# Mutating a minibinder against an SRPBCC family protein

Target, an SRPBCC family protein: MFRIHVERVLEKDIESVFKAISDHARYSRFPGVSKSLLIEEGRGEKNGTGALRIIGAGRLELTERITRFERPNRMHYQIEKSSPFAVQHTKGEIVLKPEGEQTRVTWVSEGHVQVPLLGGVMDRLAERSFSRAFNSLLKSIDRL

Starting binder, 63 residues: QSTREKIKRIAKRIVARYKEKNPSVNEEDYLIILYFIDEDDLEEFEREFARILDRIEEEEDER

Computed backbone of the complex, before any changes:
């Protein structure tokens, strides 16, 4: 099982941070993201619950459904499809809390990379790679 | 010979043994793993791949 947990305090206010995190079509502005598409709009809000996005990083492509959306504090998502490897995704959660003029962001993703013989190694690689990627993405939001 | 090349050779041996029983497996899909390993992590992941290969070879010797 991979268990990714990134926590960071950003200098921007919670509404600005949530807007950046929920802007599915513009994720390719973040480091390491080569593709970002909103392919189905959500209910209520365009980027909200029910939205379906494609996020690409090199040859990795993730199709993700937004499953919970509570502006400005919480967004949940589920990987529904992934290429080139299948992922059993059990948790995808981004939670924001105001801390004065700053915002604390907690990003959790859990699952298992389904690769015969190598699933354990792939889970450890996912933990390292996505922990770095999530942290870099959050750092870049402070510079928007 | 670089650490990334060592990992590639180990991964090829692992996949080759898996393909003997599962011929539809695409070796190229496994080898793309190498492009996701950051330079700082190469030695750690070399050890992980080596451990997997050693276990497979141990199981073969027990037969």

The target site has a nonpolar surface formed by loop residues P84, F85 and V115 to L118, strand residue L60, and helical residues V121, M122 and L125. It also includes the arginines R59, R124, R128 and R132.

All structures and effects on binding here are computed, not measured. Each variant mutates the template, meaning the best binder so far.

## 1. What happens with F to Y at position 36 and F to L at position 45?

Prediction: The pair is predicted to be very harmful. In the template, F36 in helix 2 lies against target L60 and L125, while F45 in helix 3 meets target V121, R124 and L125. The variant cannot be placed reliably on the target. An added hydroxyl or a lost ring may spoil this nonpolar fit, but the two effects cannot be separated.

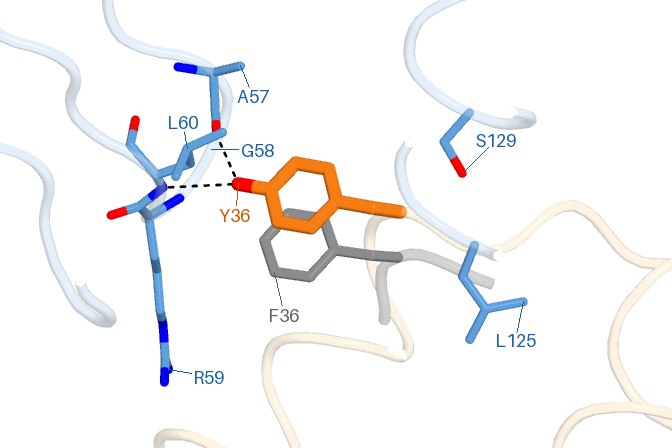
F to Y at position 36, with the old side chain gray, the new one orange, and target residues including L60 and L125 blue. Only one of the repeated predictions is pictured each time, with dashes for its possible hydrogen bonds; the text follows the consensus of the predictions, so the two can differ.

## 2. What does Y to D at position 35 do?

Prediction: This mutation is predicted to be helpful and enters the template. Y35, in helix 2, has no lasting target contact, whereas the negatively charged aspartate forms a salt bridge with target R59, a likely source of the gain. Elsewhere, binder D29 meets target P84, and binder F36 loses a backbone hydrogen bond to target S129.

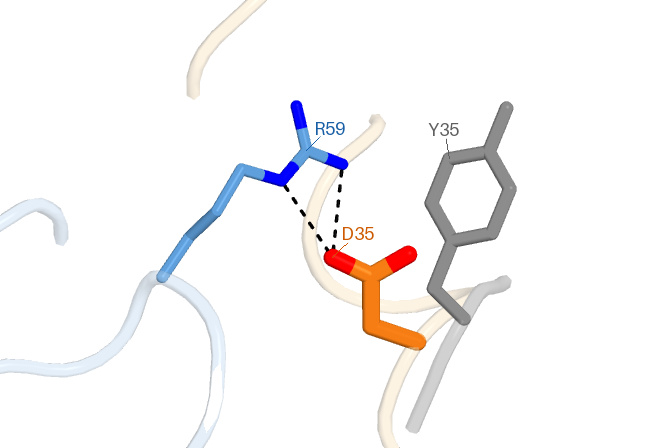
Y to D at position 35, beside target R59.

## 3. How does E to Q at position 48 fare?

Prediction: The change is predicted to be harmless but no improvement, so the template stays. E48, in helix 3, forms a salt bridge with target R124, while neutral glutamine only grazes target V121 and R124. The bridge may be dispensable, or a new contact between binder F45 and target R128 may compensate.

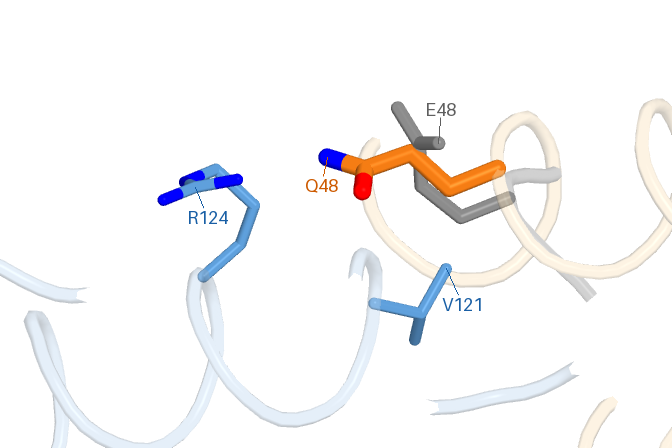
E to Q at position 48, with target V121 and R124.

## 4. What about D to Y at position 29 with I to Q at position 32?

Prediction: Together they are predicted to be helpful, and both are kept. In helix 2, position 29 moves from target P84 to F85, plausibly a good partner for an aromatic ring. Q32 retains only P84 of the isoleucine's target contacts, R59, P84 and F85. Binder Y30 also gains a hydrogen bond to the backbone of target P116. Neither mutation can be credited alone.

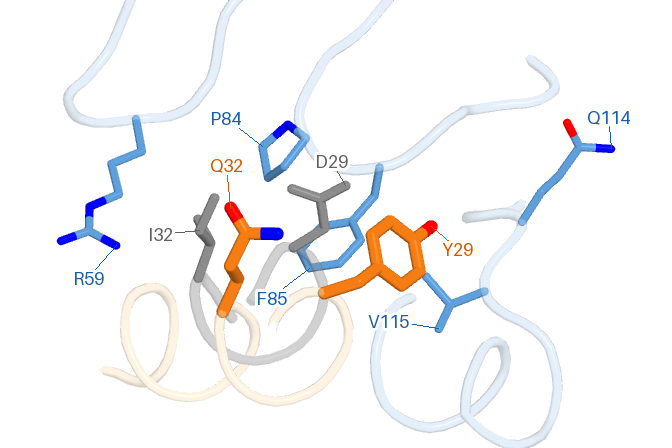
D to Y at position 29 and I to Q at position 32, near target R59, P84 and F85.

## 5. What follows from F to H at position 36 and E to K at position 44?

Prediction: A very harmful effect is predicted. The template's F36 nestles among target R59, L60, P84, F85 and L125, and its E44, in helix 3, pairs with target R128. No dependable bound arrangement emerges for the variant. Histidine may be too polar for that patch, and lysine may repel the arginine.

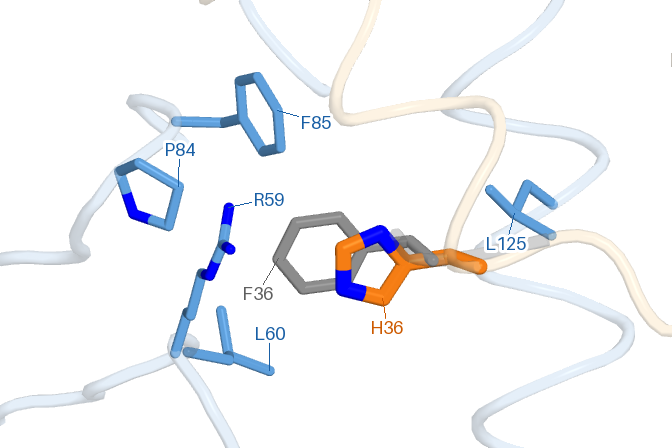
F to H at position 36, among target R59, L60, P84, F85 and L125.

## 6. What is the effect of F to Y at position 49?

Prediction: Tyrosine is predicted to be helpful and is carried forward. Both rings reach from helix 3 to target L118 and V121, and elsewhere binder Y29 gains a contact with target V115. The added hydroxyl shows no hydrogen bond to the target, so the contacts do not fully explain the gain.

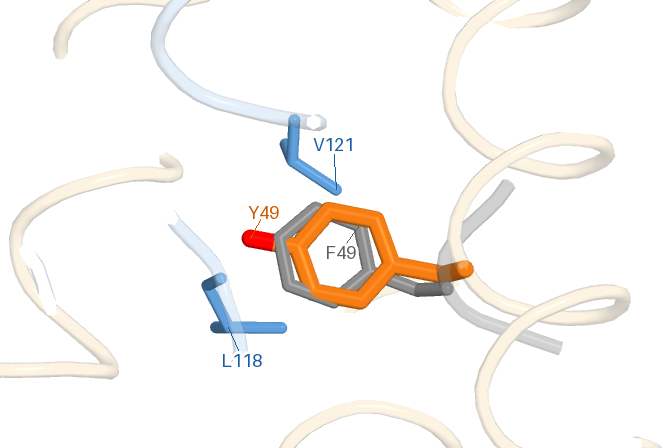
F to Y at position 49, with target L118 and V121.

## 7. How do Y to R at position 18 and Y to H at position 29 fare?

Prediction: This variant is predicted to be very harmful. Y18, in helix 1, rests on target P116 and L117, but arginine merely brushes L117. At position 29, histidine keeps target V115 and trades F85 for P116. Binder I14 and Y30 also lose packing, suggesting that one or both replaced tyrosines help seat the target's nonpolar loop.

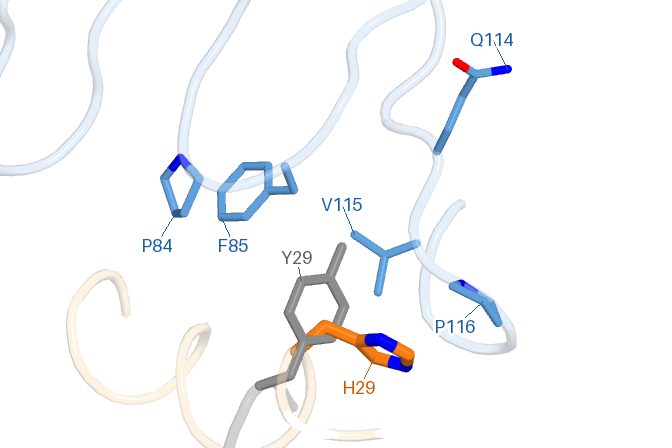
Y to H at position 29, near target F85, V115 and P116.

## 8. What happens with D to Y at position 35 and Y to L at position 49?

Prediction: The combination is predicted to be highly harmful. Binder Y35 still touches target R59 but lacks the charge for a salt bridge. Binder L49 hardly reaches target L118 and loses the tyrosine's contact with V121. Either loss could account for the decline.

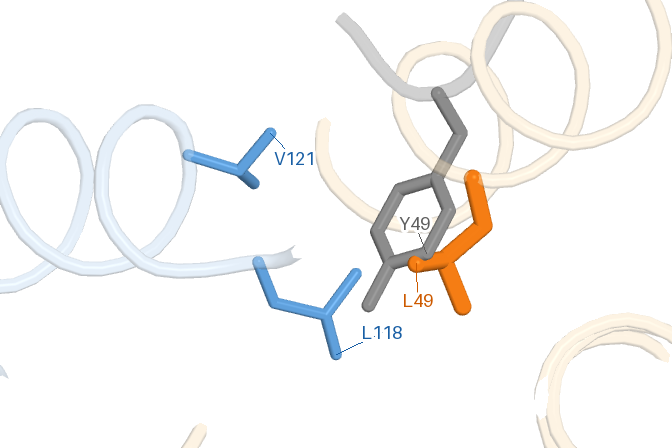
Y to L at position 49, with target L118 and V121.

## 9. What about Q to V at position 32 with I to R at position 52?

Prediction: These mutations are predicted to be very harmful together. In the current template Q32 touches target P84 and F85, whereas valine touches R59 and P84. At position 52, in helix 3, arginine keeps target L118 and adds packing and a backbone hydrogen bond with target L117. However, binder F36 loses target P84 and F85, so a shifted fit may outweigh the additions.

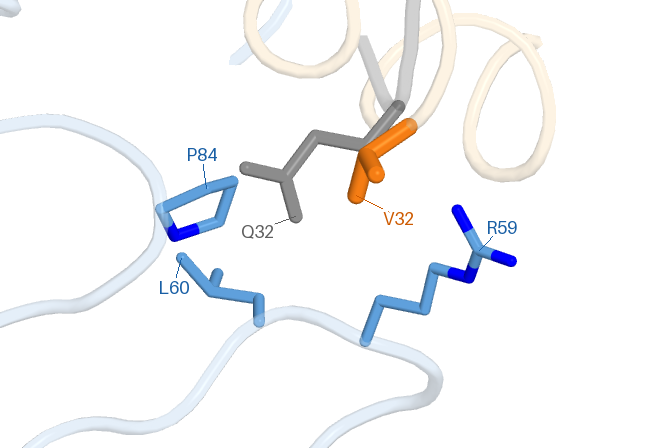
Q to V at position 32, with the old binder overlaid on the new pose, near target R59, L60 and P84.

## 10. What do I to E at position 14 and Y to E at position 49 do?

Prediction: The two glutamates are predicted to be severely harmful. The template's I14, in helix 1, contacts target L117, and its Y49 contacts target L118 and V121. The variant has no trustworthy placement, probably because charged groups are costly to bury against these nonpolar side chains.

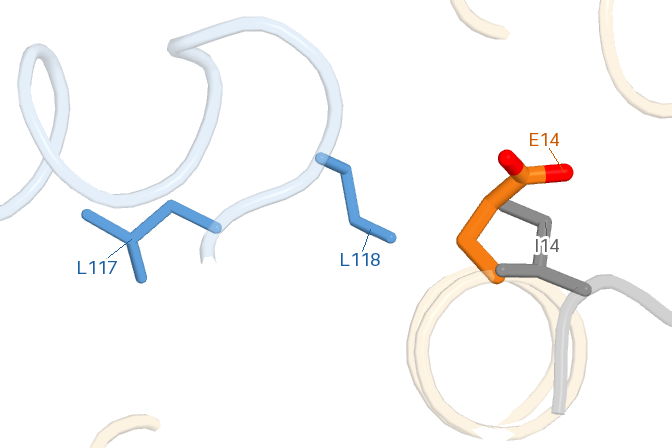
I to E at position 14, beside target L117 and L118.

## 11. What follows from Q to K at position 32 and Y to L at position 49?

Prediction: The outcome is predicted to be very harmful. Binder K32 gives up target P84 and only skims F85, while binder L49 gives up target V121 and only skims L118. Binder Y29 also moves from target F85 toward P116 and L118. Thinner packing at either mutated position could be responsible.

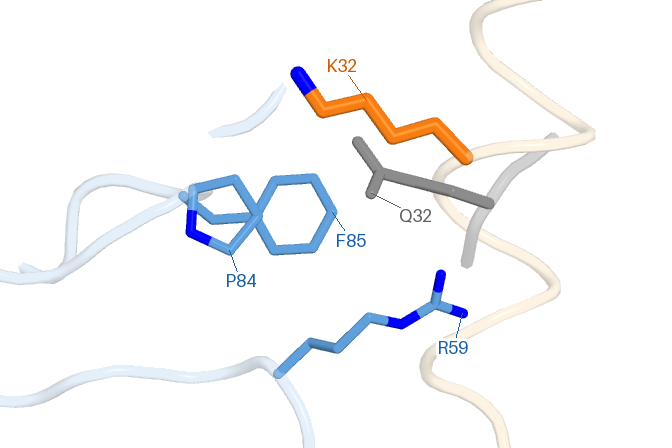
Q to K at position 32, with target R59, P84 and F85.

## 12. How does E to Q at position 48 fare on the current template?

Prediction: It is again predicted to be harmless, with no clear gain, and is not kept. Here E48 makes only a glancing contact with target V121, and glutamine settles against target R124. Target R128 loses its salt bridge with binder E44 but gains packing from binder F45. A charge at position 48 appears unnecessary.

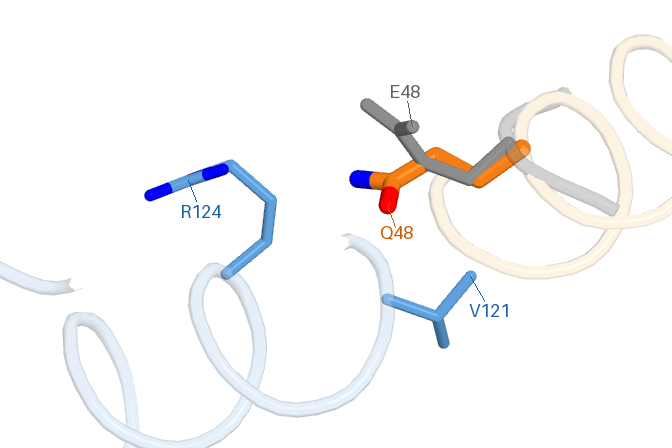
E to Q at position 48, beside target V121 and R124.

## 13. What happens with Y to E at position 30 and E to D at position 44?

Prediction: The pair is predicted to be strongly harmful. In helix 2, E30 keeps the tyrosine's contacts with target V115, P116 and L118, adds L117, and hydrogen bonds to the backbone of L117 and L118 instead of P116. Binder D44 preserves the salt bridge with target R128. These contacts do not explain the decline, though burying a charge may be costly, and binder I14, Y18 and Q32 each lose a contact.

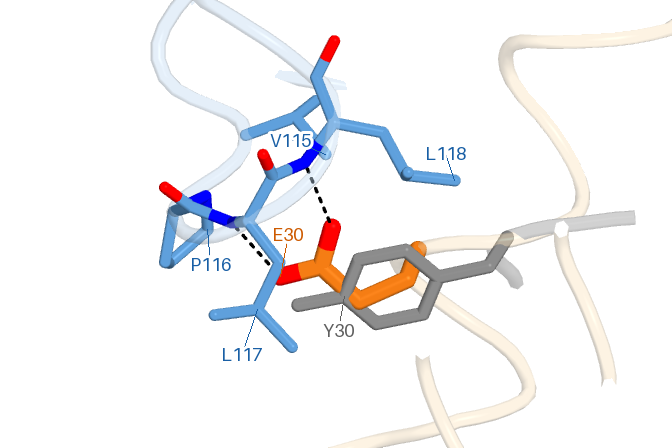
Y to E at position 30, with target V115, P116, L117 and L118.

## 14. What about N to S at position 26 with D to E at position 40?

Prediction: This variant is predicted to be helpful and becomes the template. Position 26, in a loop, has no stable target contact before or after. In helix 3, D40 has none either, but glutamate, one carbon longer, lies against target R132 and forms a salt bridge. Extra reach is a plausible explanation, although the serine may contribute.

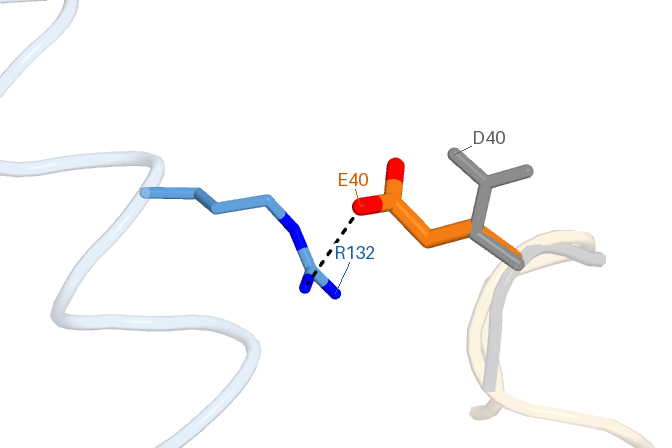
D to E at position 40, beside target R132.

## 15. What do K to R at position 8 and E to S at position 28 do?

Prediction: They are predicted to be very harmful as a pair. Neither position, in helices 1 and 2 respectively, consistently touches the target in either form. Binder Y29 loses target V115, but the contacts leave so large a decline mostly unexplained.

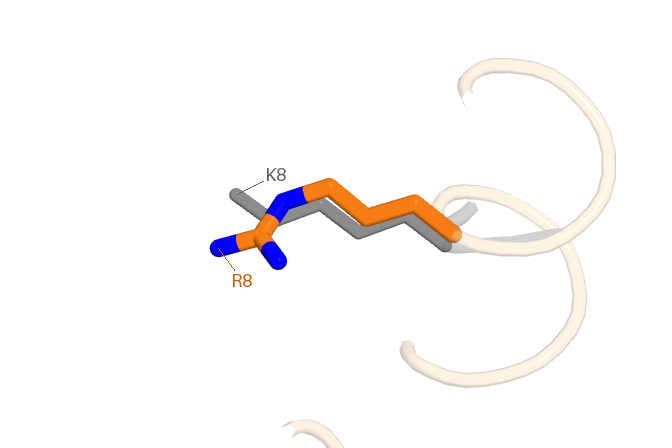
K to R at position 8, with no target residue near enough to be drawn.

## 16. What is the effect of Y to L at position 49 alone?

Prediction: Leucine by itself is predicted to be very harmful. It keeps target L118 but loses V121, and binder I14 and Y30 lose contacts with the target's V115 to L117 stretch. Being nonpolar seems insufficient here, and the size and shape of a ring probably matter. This mutation could also explain much of the decline in variants 8 and 11.

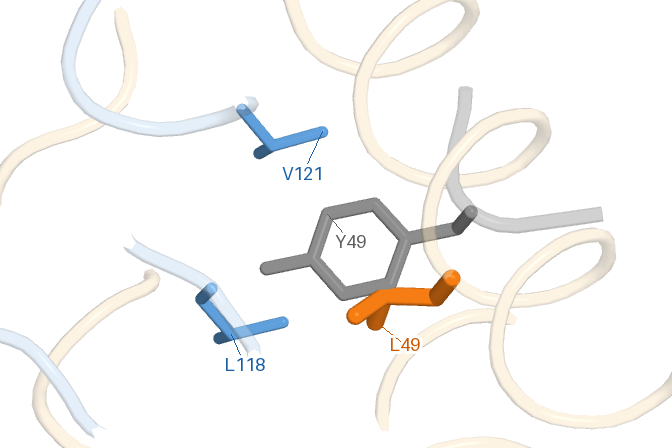
Y to L at position 49, beside target L118 and V121.

## Which design comes out best?

The best design combines variants 2, 4, 6 and 14, carrying S26, Y29, Q32, D35, E40 and Y49. It is predicted to be far better than the starting binder, with a confidently modelled interface.

Final binder: QSTREKIKRIAKRIVARYKEKNPSVSEEYYLQILDFIDEEDLEEFEREYARILDRIEEEEDER

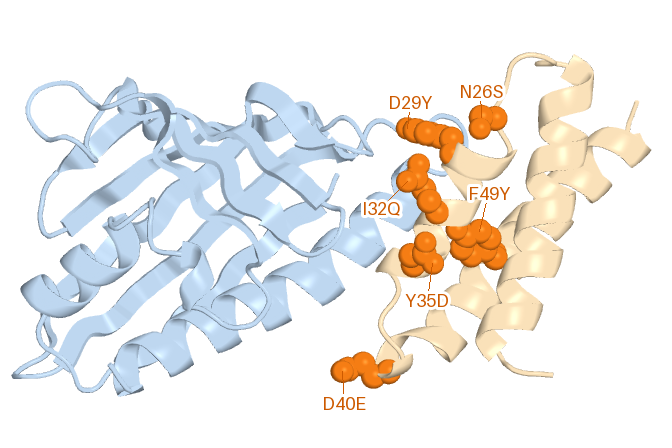
The final complex, with the target pale blue, the binder pale orange, and side chains that differ from the start as orange spheres.

## What does this target want from a binder?

The predictions favor aromatic and other nonpolar side chains over the target's hydrophobic surface. Binder I14, Y18, Y30 and I52 cover the target's V115 to L118 loop. Binder Y29, Q32, I33 and F36 gather around target F85, and binder I37 and F45 meet target L125. The clearest preference is at position 49, where tyrosine is predicted to beat phenylalanine and to far outdo leucine.

They also favor acidic side chains that reach the target's arginines: binder D35 for R59, E44 for R128, and D38, E40 and D41 for R132. Of these, only D35 is tested alone. Position 48 accepts either glutamate or glutamine.

The predictions argue against placing charges on the nonpolar surface, as at binder positions 14, 18, 30, 32, 49 and 52, and against replacing F36 or F45, though all that evidence comes from paired mutations. Extra hydrogen bonds do not ensure a better prediction, and positions away from the interface are not necessarily safe to change.